# Reading a nanobody interface on a Bacteroides AAA-type ATPase domain

An asparagine on a short helix sat in the middle of this site, with a glutamate and a valine nearby and a β-strand alongside. The target was an ATPase AAA-type core domain-containing protein from Bacteroides, and the binder was a 126-residue nanobody.

Target sequence: MKTKKILILGRQGVGKTQLANLLSKALGIPITEEVECLGKLPNEEGIYTSNSIPIEVANVGLPQGFMLIHIN

Starting nanobody: QVQLQESGGGLVQAGGSLRLSCAASGRTFSDFSYGWYRQAPGKEREFVATIYPSGRTYYADSVKGRFTISRDNAKNTVYLQMNSLKPEDTAVYYCAALKLYFFPGIIILNSDDRYWGQGTQVTVSS

A model of the two together, with the target as the first chain:
Amino acid sequence: MKTKKILILGRQGVGKTQLANLLSKALGIPITEEVECLGKLPNEEGIYTSNSIPIEVANVGLPQGFMLIHIN
Amino acid sequence: QVQLQESGGGLVQAGGSLRLSCAASGRTFSDFSYGWYRQAPGKEREFVATIYPSGRTYYADSVKGRFTISRDNAKNTVYLQMNSLKPEDTAVYYCAALKLYFFPGIIILNSDDRYWGQGTQVTVSS
Repeated sequence: MKTKKILILGRQGVGKTQLANLLSKALGIPITEEVECLGKLPNEEGIYTSNSIPIEVANVGLPQGFMLIHIN
Repeated sequence: QVQLQESGGGLVQAGGSLRLSCAASGRTFSDFSYGWYRQAPGKEREFVATIYPSGRTYYADSVKGRFTISRDNAKNTVYLQMNSLKPEDTAVYYCAALKLYFFPGIIILNSDDRYWGQGTQVTVSS
């Protein structure tokens, strides 16, 4: 797997941190801080989380090289 | 591998209506979602509406009740019916196709599975 930039979306308490921990261990990439908007995503390898970005906005605004995972 | 061509833009008076079309060519996937996005001068591109393969739709708050997205899978075409147009709706409108992967409780999108049209200008005069 070559994906090194991941954004995890979902409501508070849905398991984003648990998924981030699993992916970090499995892929060897760092967890970084929660972001509140797409404009604050660094162009760096990492696992990012948010509870404030609507999925329809993220689907379009997702930066190149990112994988988006939305948890309900 | 998906090519999108928007049409139907133009100049319209406030309160008027327009229908945008987005013809998809190349390949058609039943699991593709389609959306409309717009960019006004000096602003970021913003979400307008999306339609999922199931037919389920979502709208930005600024267009709810005025805009309707629809799809015709036989013609590989997506539509945006825009009613009660306002000068604030003036923008270039883009069609997008997104290959979303749906699992129980999870939706996945890779940025490489996203395709854009060239845009069509909508201008709403007062």

All structures, and all calls on whether binding rose, fell or held, were computed rather than measured. Numbering runs sequentially along each chain. Substituted residues are always the nanobody's and their contact partners the target's, and each round started from the baseline, the best design so far.

In the starting model, CDR3 paired its backbone with the target strand at Leu68 and His70, while framework residues Tyr37, Phe47 and Trp116 covered the target helix at Glu56 and Val60.

## Between helix and strand

Round 1 changed Tyr58 to Arg in CDR2, with Leu98 to Phe and Leu109 to Gln in CDR3. Tyr58 had rested on target Glu56 and both leucines on Asn59, with Leu109 also meeting Leu68. The variant was expected to fall short of the baseline in binding. Phe98 reached Val60 and Gln109 hydrogen-bonded to the Asn59 backbone, but Arg58 only grazed Glu56. The nanobody's Arg114 lost its own bond to that backbone, possibly through competition with Gln109.

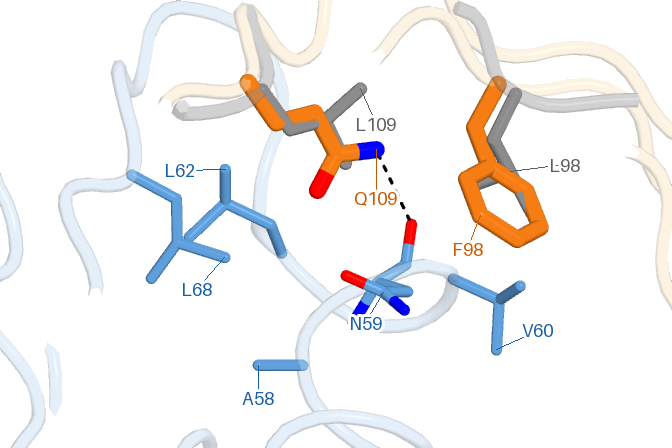
Leu109 to Gln and Leu98 to Phe, with old side chains gray, new ones orange, and target residues including Asn59, Val60 and Leu68 blue. These views use one predicted model apiece and draw its polar contacts as dashes; the text counts only contacts that most of the models share.

Round 2 paired Leu109 to Gln with Ile106 to Val, at a position that only brushed target Ile69 and His70. What this did, basically, was sharply reduce predicted binding. Gln109 kept Leu68 but lost Asn59, so it may have surrendered the leucine's packing without a hydrogen bond in return.

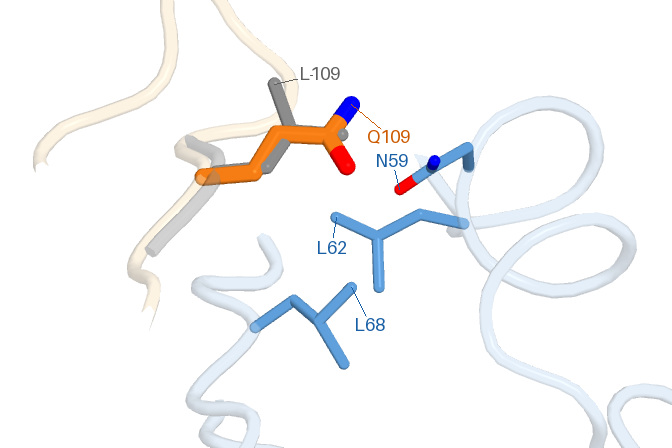
Leu109 to Gln beside target Asn59, Leu62 and Leu68.

Round 3 combined Leu109 to Gln with Asn110 to Pro, where the asparagine had skimmed target Thr3, Phe66 and Met67. Grafting these onto the baseline greatly loosened its modelled grip. The complex could not be placed reliably, so no contacts explained the loss.

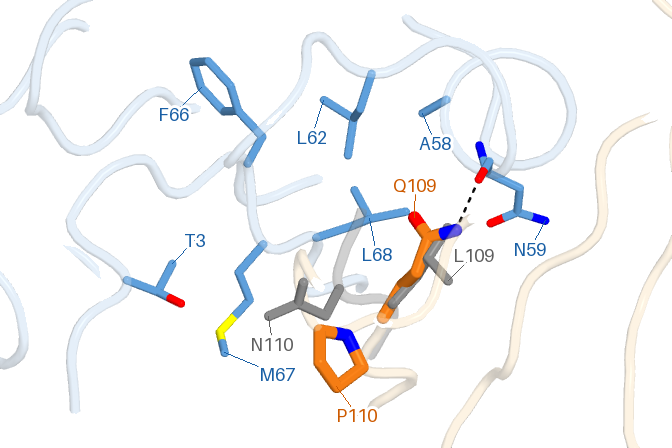
Leu109 to Gln and Asn110 to Pro near target Asn59, Phe66, Met67 and Leu68.

Round 4 tried Phe102 to Tyr, Leu109 to Phe and Arg114 to Val. Phe102 had no lasting partner, Leu109 bridged helix and strand, and Arg114 bonded to the backbone of target Asn59, Val60 and Leu62. Introducing the three was predicted to lower binding severely. No dependable pose emerged, though a ring at 109 may have been too bulky.

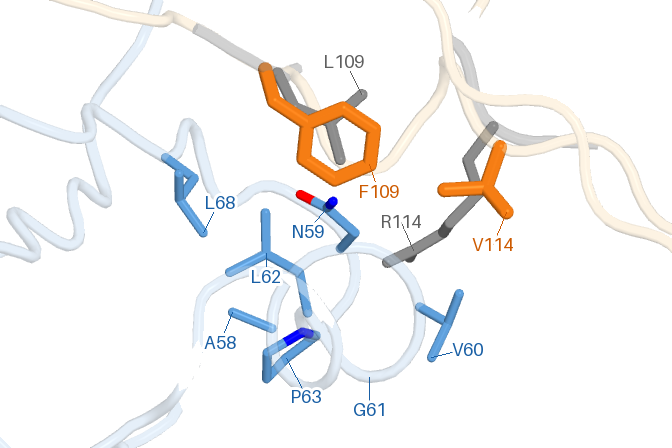
Leu109 to Phe and Arg114 to Val near target Asn59, Val60, Leu62 and Leu68.

## CDR3 along the target's loop and strand

Round 5 took Arg114 to Val together with Asp112 to Gly. Besides the arginine's backbone bonds, this removed the aspartate's hydrogen bond to target Gln64. The variant was expected to surpass the baseline in binding, and both substitutions were carried forward. Gly112 had no steady partner and Val114 lay lightly against the helix, while the nanobody's Tyr37 bonded to the Glu56 backbone and its Ser111 met Leu62. Perhaps stripping water from the charged side chains had cost more than their bonds repaid.

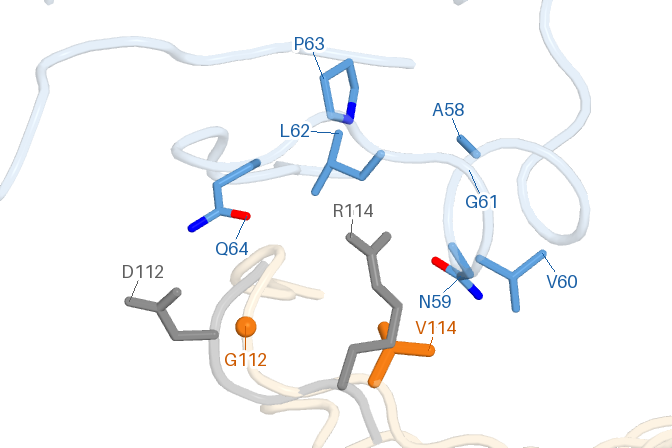
Arg114 to Val and Asp112 to Gly beside target Asn59, Val60, Leu62 and Gln64.

Round 6 changed Thr50 to Asn in CDR2, Ile106 to Leu and Ile108 to Phe. Thr50 had leaned on target Glu56, Ile106 had skimmed the strand, and Ile108 had covered Met67 and Ile69. The net effect was reduced predicted binding. Leu106 reached Ile71 and Phe108 kept the same partners, but Asn50 left Glu56, one possible source of the loss.

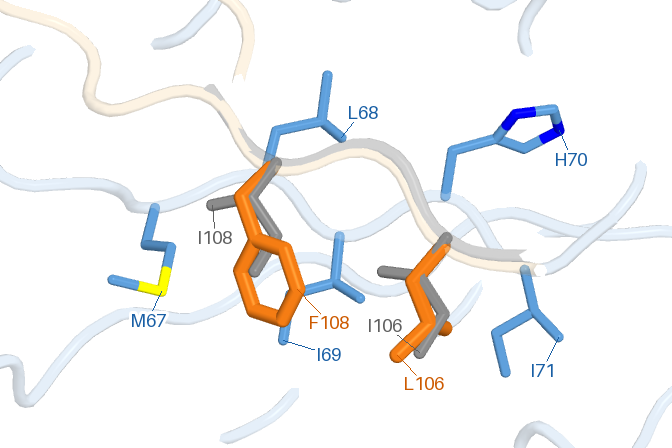
Ile108 to Phe and Ile106 to Leu along target Met67, Ile69 and Ile71.

Round 7 made Asn110 to Ile and Ser111 to Phe. Asn110 was peripheral, whereas Ser111 nestled against target Leu62 and Phe66 and bonded to the backbone of Gly65 and Phe66. The pair loosened the modelled grip drastically, leaving no trustworthy pose. Phenylalanine lacks serine's hydroxyl and plausibly crowded this loop.

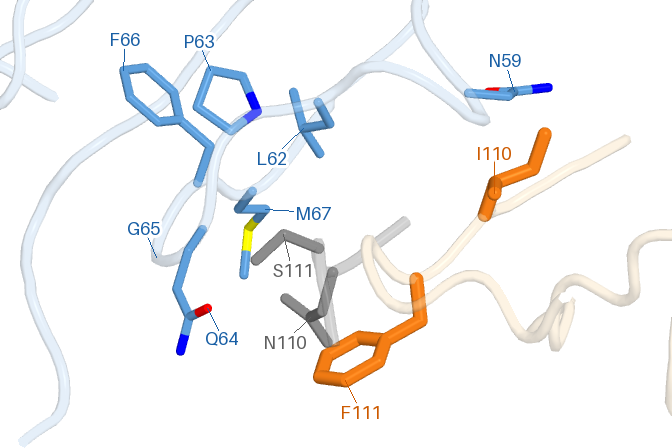
Ser111 to Phe and Asn110 to Ile, laid onto the earlier design's pose near target Leu62 through Met67.

## The helix face and the neighbouring strand

Round 8 brought Tyr58 to Asn, Leu98 to Phe and Leu109 to Gln. Tyr58 by now had no stable contact, and both leucines rested on target Asn59. Introducing these was predicted to raise binding, and all three entered the baseline. Asn58 hydrogen-bonded to Glu56, Phe98 spanned Asn59 and Val60, and Gln109 bonded to both the side chain and backbone of Asn59. An amide can donate and accept hydrogen bonds, which suits an asparagine partner. Replacing Arg114 may have freed that partner, although position 58 also differed from round 1.

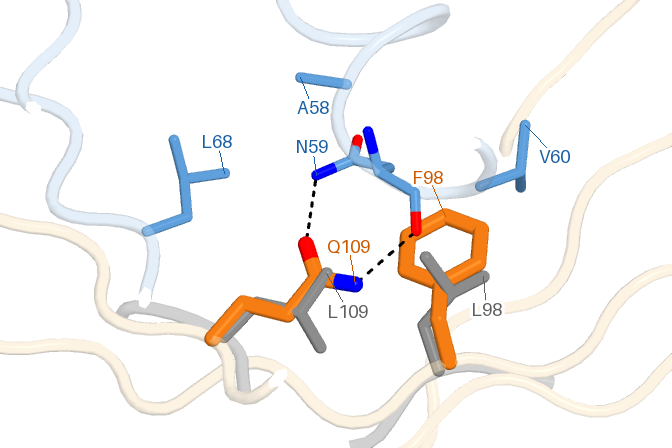
Leu109 to Gln and Leu98 to Phe against target Asn59, Val60 and Leu68.

Round 9 changed Gly105 to Gln and Gln109 to Asn. Gly105 paired with the backbone of target Asn72, and Gln109 held Asn59. The variant was expected to bind far less well than the baseline. Gln105 preserved the pairing, but Asn109 lost the packing and side-chain bond with Asn59, suggesting that the shorter amide lacked reach.

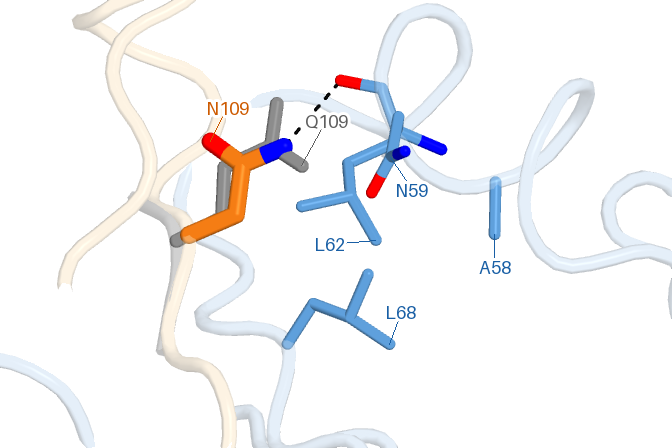
Gln109 to Asn beside target Asn59, Leu62 and Leu68.

Round 10 tried Phe98 to His and Ile107 to Trp. Phe98 had covered target Asn59 and Val60, while Ile107 paired with the His70 backbone. Together they cut predicted binding steeply. Trp107 added contact with Ile55 and Asn72, but His98 lost Val60, perhaps because a smaller, polar ring suited valine poorly.

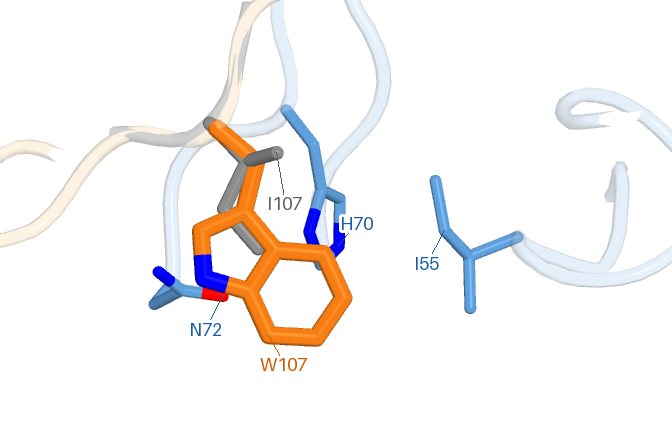
Ile107 to Trp among target Ile55, His70 and Asn72.

Round 11 combined Ile106 to Leu, Ile107 to Asn and Asn110 to Thr. Ile107 had its backbone bond to target His70, and the others made only glancing contacts. Grafting them in greatly weakened the modelled grip. Leu106 reached Ile71, but the nanobody's Gln109 lost packing with Leu68 and its Ser111 lost a bond to Phe66. Asparagine favors strands less than isoleucine does, which may have unsettled this segment.

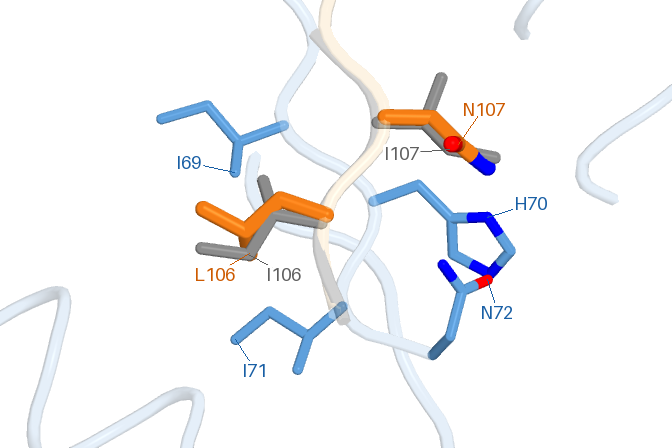
Ile107 to Asn and Ile106 to Leu along target Ile69 through Asn72.

## Around the target's Glu56 and Asn59

Round 12 changed Asn58 to Arg and Asn110 to Pro. Asn58 had hydrogen-bonded to target Glu56, while Asn110 hovered near Leu62, Phe66 and Met67. Introducing the pair raised computed binding, and both were kept. Arg58 lay against Glu56 and formed a salt bridge, and Gln109 gained Leu62. Pro110 hardly met the target but may have stiffened CDR3. Each new residue had appeared in an earlier losing variant, so their value probably depended on context.

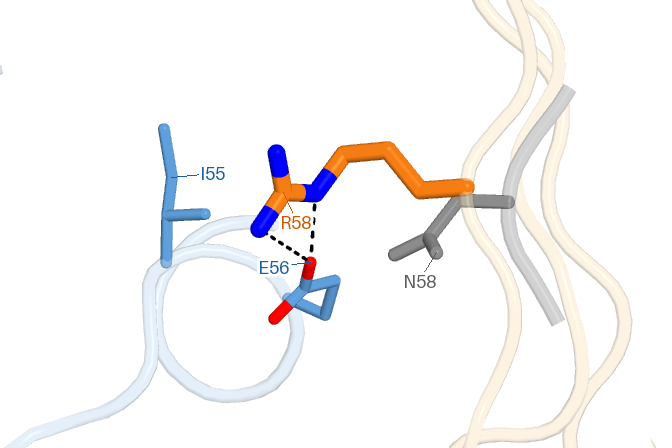
Asn58 to Arg beside target Ile55 and Glu56.

Round 13 made Arg58 to Ser, at the salt bridge, and Gly112 to Ile, at the fringe of the target loop. The variant was expected to trail the baseline in binding. Ser58 hydrogen-bonded to Glu56 and Ile112 settled against Leu62 and Gln64, while Gln109 lost Leu62. The new contacts apparently did not repay the missing charge pair.

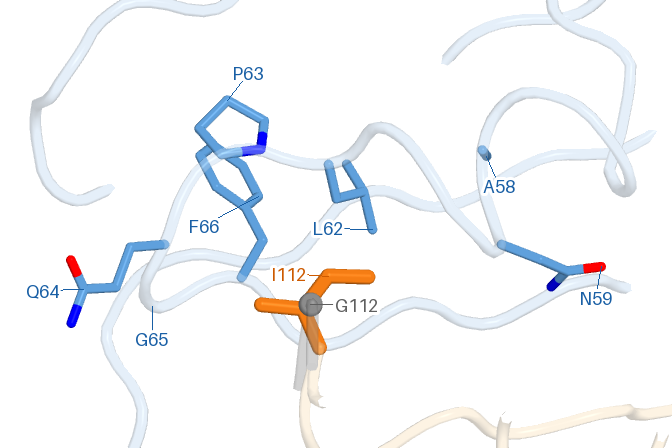
Gly112 to Ile near target Leu62, Gln64 and Phe66.

Round 14 changed Phe98 to Pro and Gln109 to Tyr, both at positions pressed against target Asn59. What they did was strongly reduce predicted binding. No reliable arrangement was found, but losing both the aromatic cover and the amide was a plausible cause.

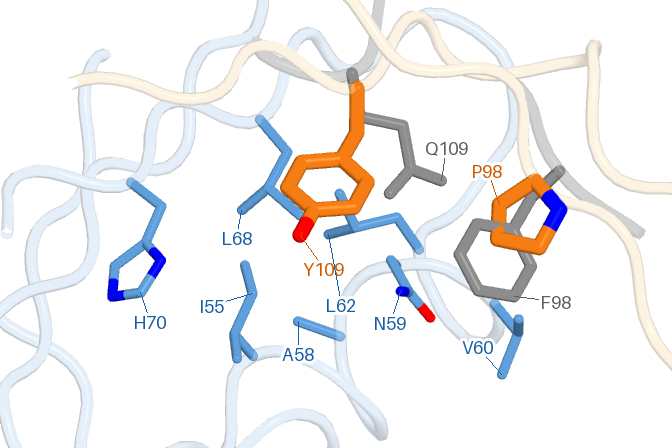
Gln109 to Tyr and Phe98 to Pro near target Asn59, Val60 and Leu68.

Round 15 paired Phe98 to Thr, over target Asn59 and Val60, with Asp113 to Arg, where the aspartate had grazed Gln64. These loosened the modelled grip considerably. Neither new residue held a contact, and although the nanobody's Leu100 reached Asn59, Gln109 lost its bond to that side chain. Threonine was probably too small to stand in for the ring.

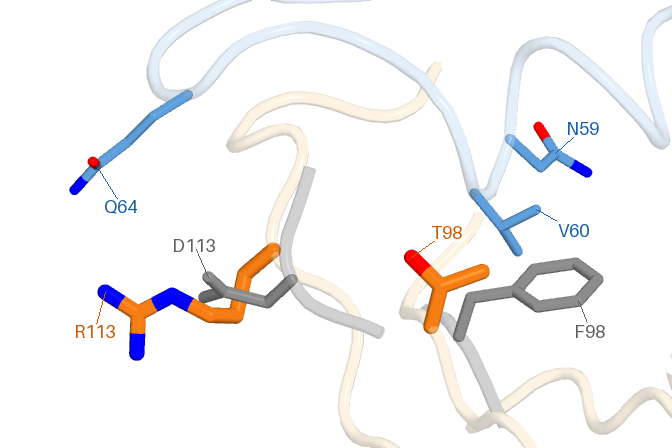
Phe98 to Thr and Asp113 to Arg with target Asn59, Val60 and Gln64.

## The paired strand and its flanks

Round 16 tried Ala96 to Ser, Ile107 to Val and Ile108 to Leu. Ala96 had brushed target Val60, Ile107 had paired with His70, and Ile108 had rested on Met67. Introducing them was predicted to lower binding. The main contact change was Leu108 trading Met67 for Ile69, hinting that side-chain shape mattered here.

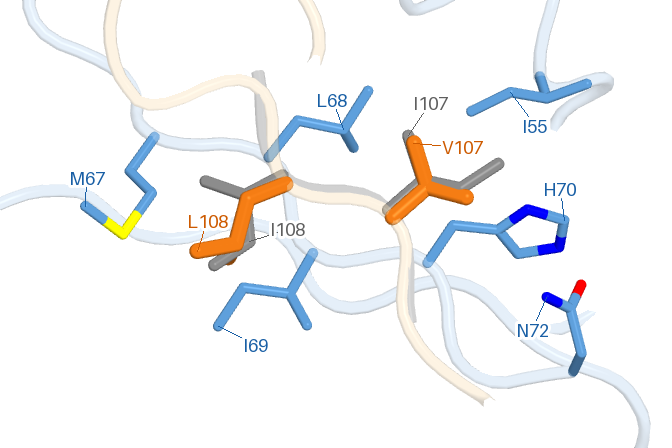
Ile107 to Val and Ile108 to Leu along target Met67, Ile69 and His70.

Round 17 changed Leu100 to Ile, Ile108 to Thr and Pro110 to Ser. Ile108 sat on target Met67, while Leu100 skimmed Asn59 and Pro110 skimmed Phe66 and Met67. The variant was expected to fall far short of the baseline in binding. Thr108 touched Met67 and Ile69 and Ser111 regained loop contacts, but Arg58 lost packing with Glu56 and Gln109 with Leu62. A more polar, flexible CDR3 may have been responsible.

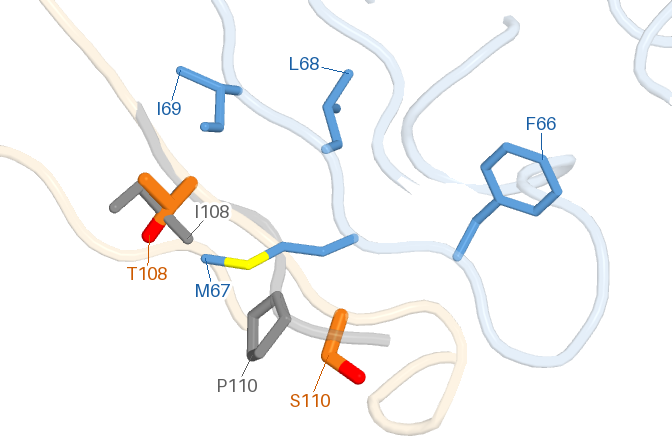
Ile108 to Thr and Pro110 to Ser beside target Phe66 through Ile69.

Round 18 combined Thr50 to Asn, Arg58 to Thr and Gly105 to Glu. Thr50 had bordered target Glu56, Arg58 had salt-bridged to it, and Gly105 had paired with Asn72. The result was a large drop in predicted binding. Glu105 kept the pairing, but Asn50 and Thr58 scarcely reached Glu56. The lost salt bridge likely contributed, and replacing the glycine may have added strain.

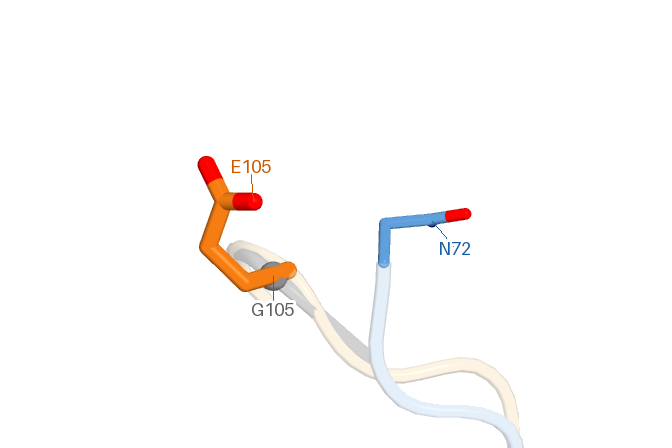
Gly105 to Glu beside target Asn72.

Round 19 made Phe98 to Thr, over the target helix, and Pro110 to Tyr, at the edge of Phe66 and Met67. Grafting these onto the baseline greatly loosened its computed grip. Tyr110 lay against Met67 and Ser111 recovered loop contacts, but Thr98 only brushed Asn59 and Val60, and Gln109 lost Leu62. Extra peripheral contact seemed a poor substitute for covering the helix.

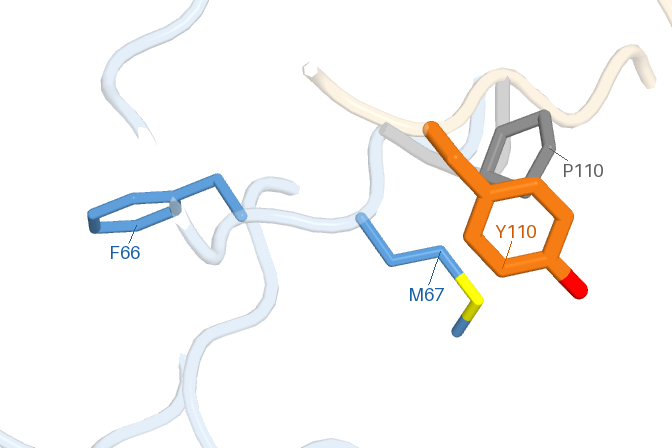
Pro110 to Tyr beside target Phe66 and Met67.

## The whole interface

The best design came from round 12 and was predicted to bind far better than the start, with a confidently modelled interface. It carried Tyr58 to Arg, Leu98 to Phe, Leu109 to Gln, Asn110 to Pro, Asp112 to Gly and Arg114 to Val.

Final nanobody: QVQLQESGGGLVQAGGSLRLSCAASGRTFSDFSYGWYRQAPGKEREFVATIYPSGRTRYADSVKGRFTISRDNAKNTVYLQMNSLKPEDTAVYYCAAFKLYFFPGIIIQPSGDVYWGQGTQVTVSS

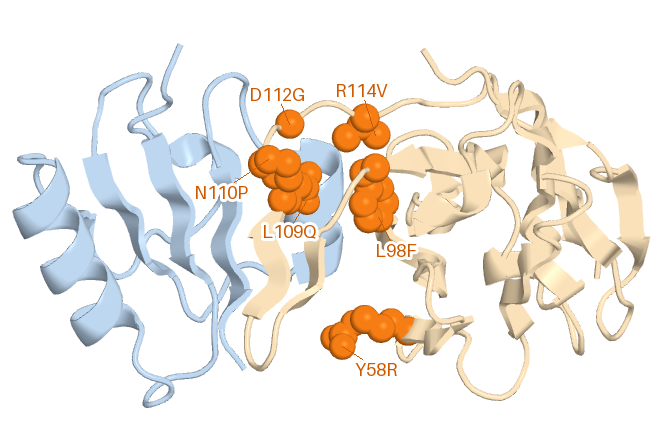
The final complex, with the target pale blue, the nanobody pale orange and side chains that differ from the start as orange spheres.

Because substitutions always came in groups, individual preferences remained inferences. On the target helix, the predictions favored a positive Arg58 opposite Glu56, a hydrophobic Phe98 ring over Asn59 and Val60, and a Gln109 amide long enough to bond with Asn59. Framework aromatics Tyr37, Phe47 and Trp116 supported that face. Gln109 succeeded only alongside Gly112 and Val114, and Pro110 only once those were in place.

Along the target strand, the predictions favored backbone pairing through nanobody positions 105, 107 and 109, with glycine at 105 and isoleucines at 107 and 108. They disfavored variants with rings at 109 or 111, small or polar residues at 98, polar residues at 107 or 108, or extra peripheral contacts gained at the expense of the hold on the target's Glu56, Asn59 and Val60.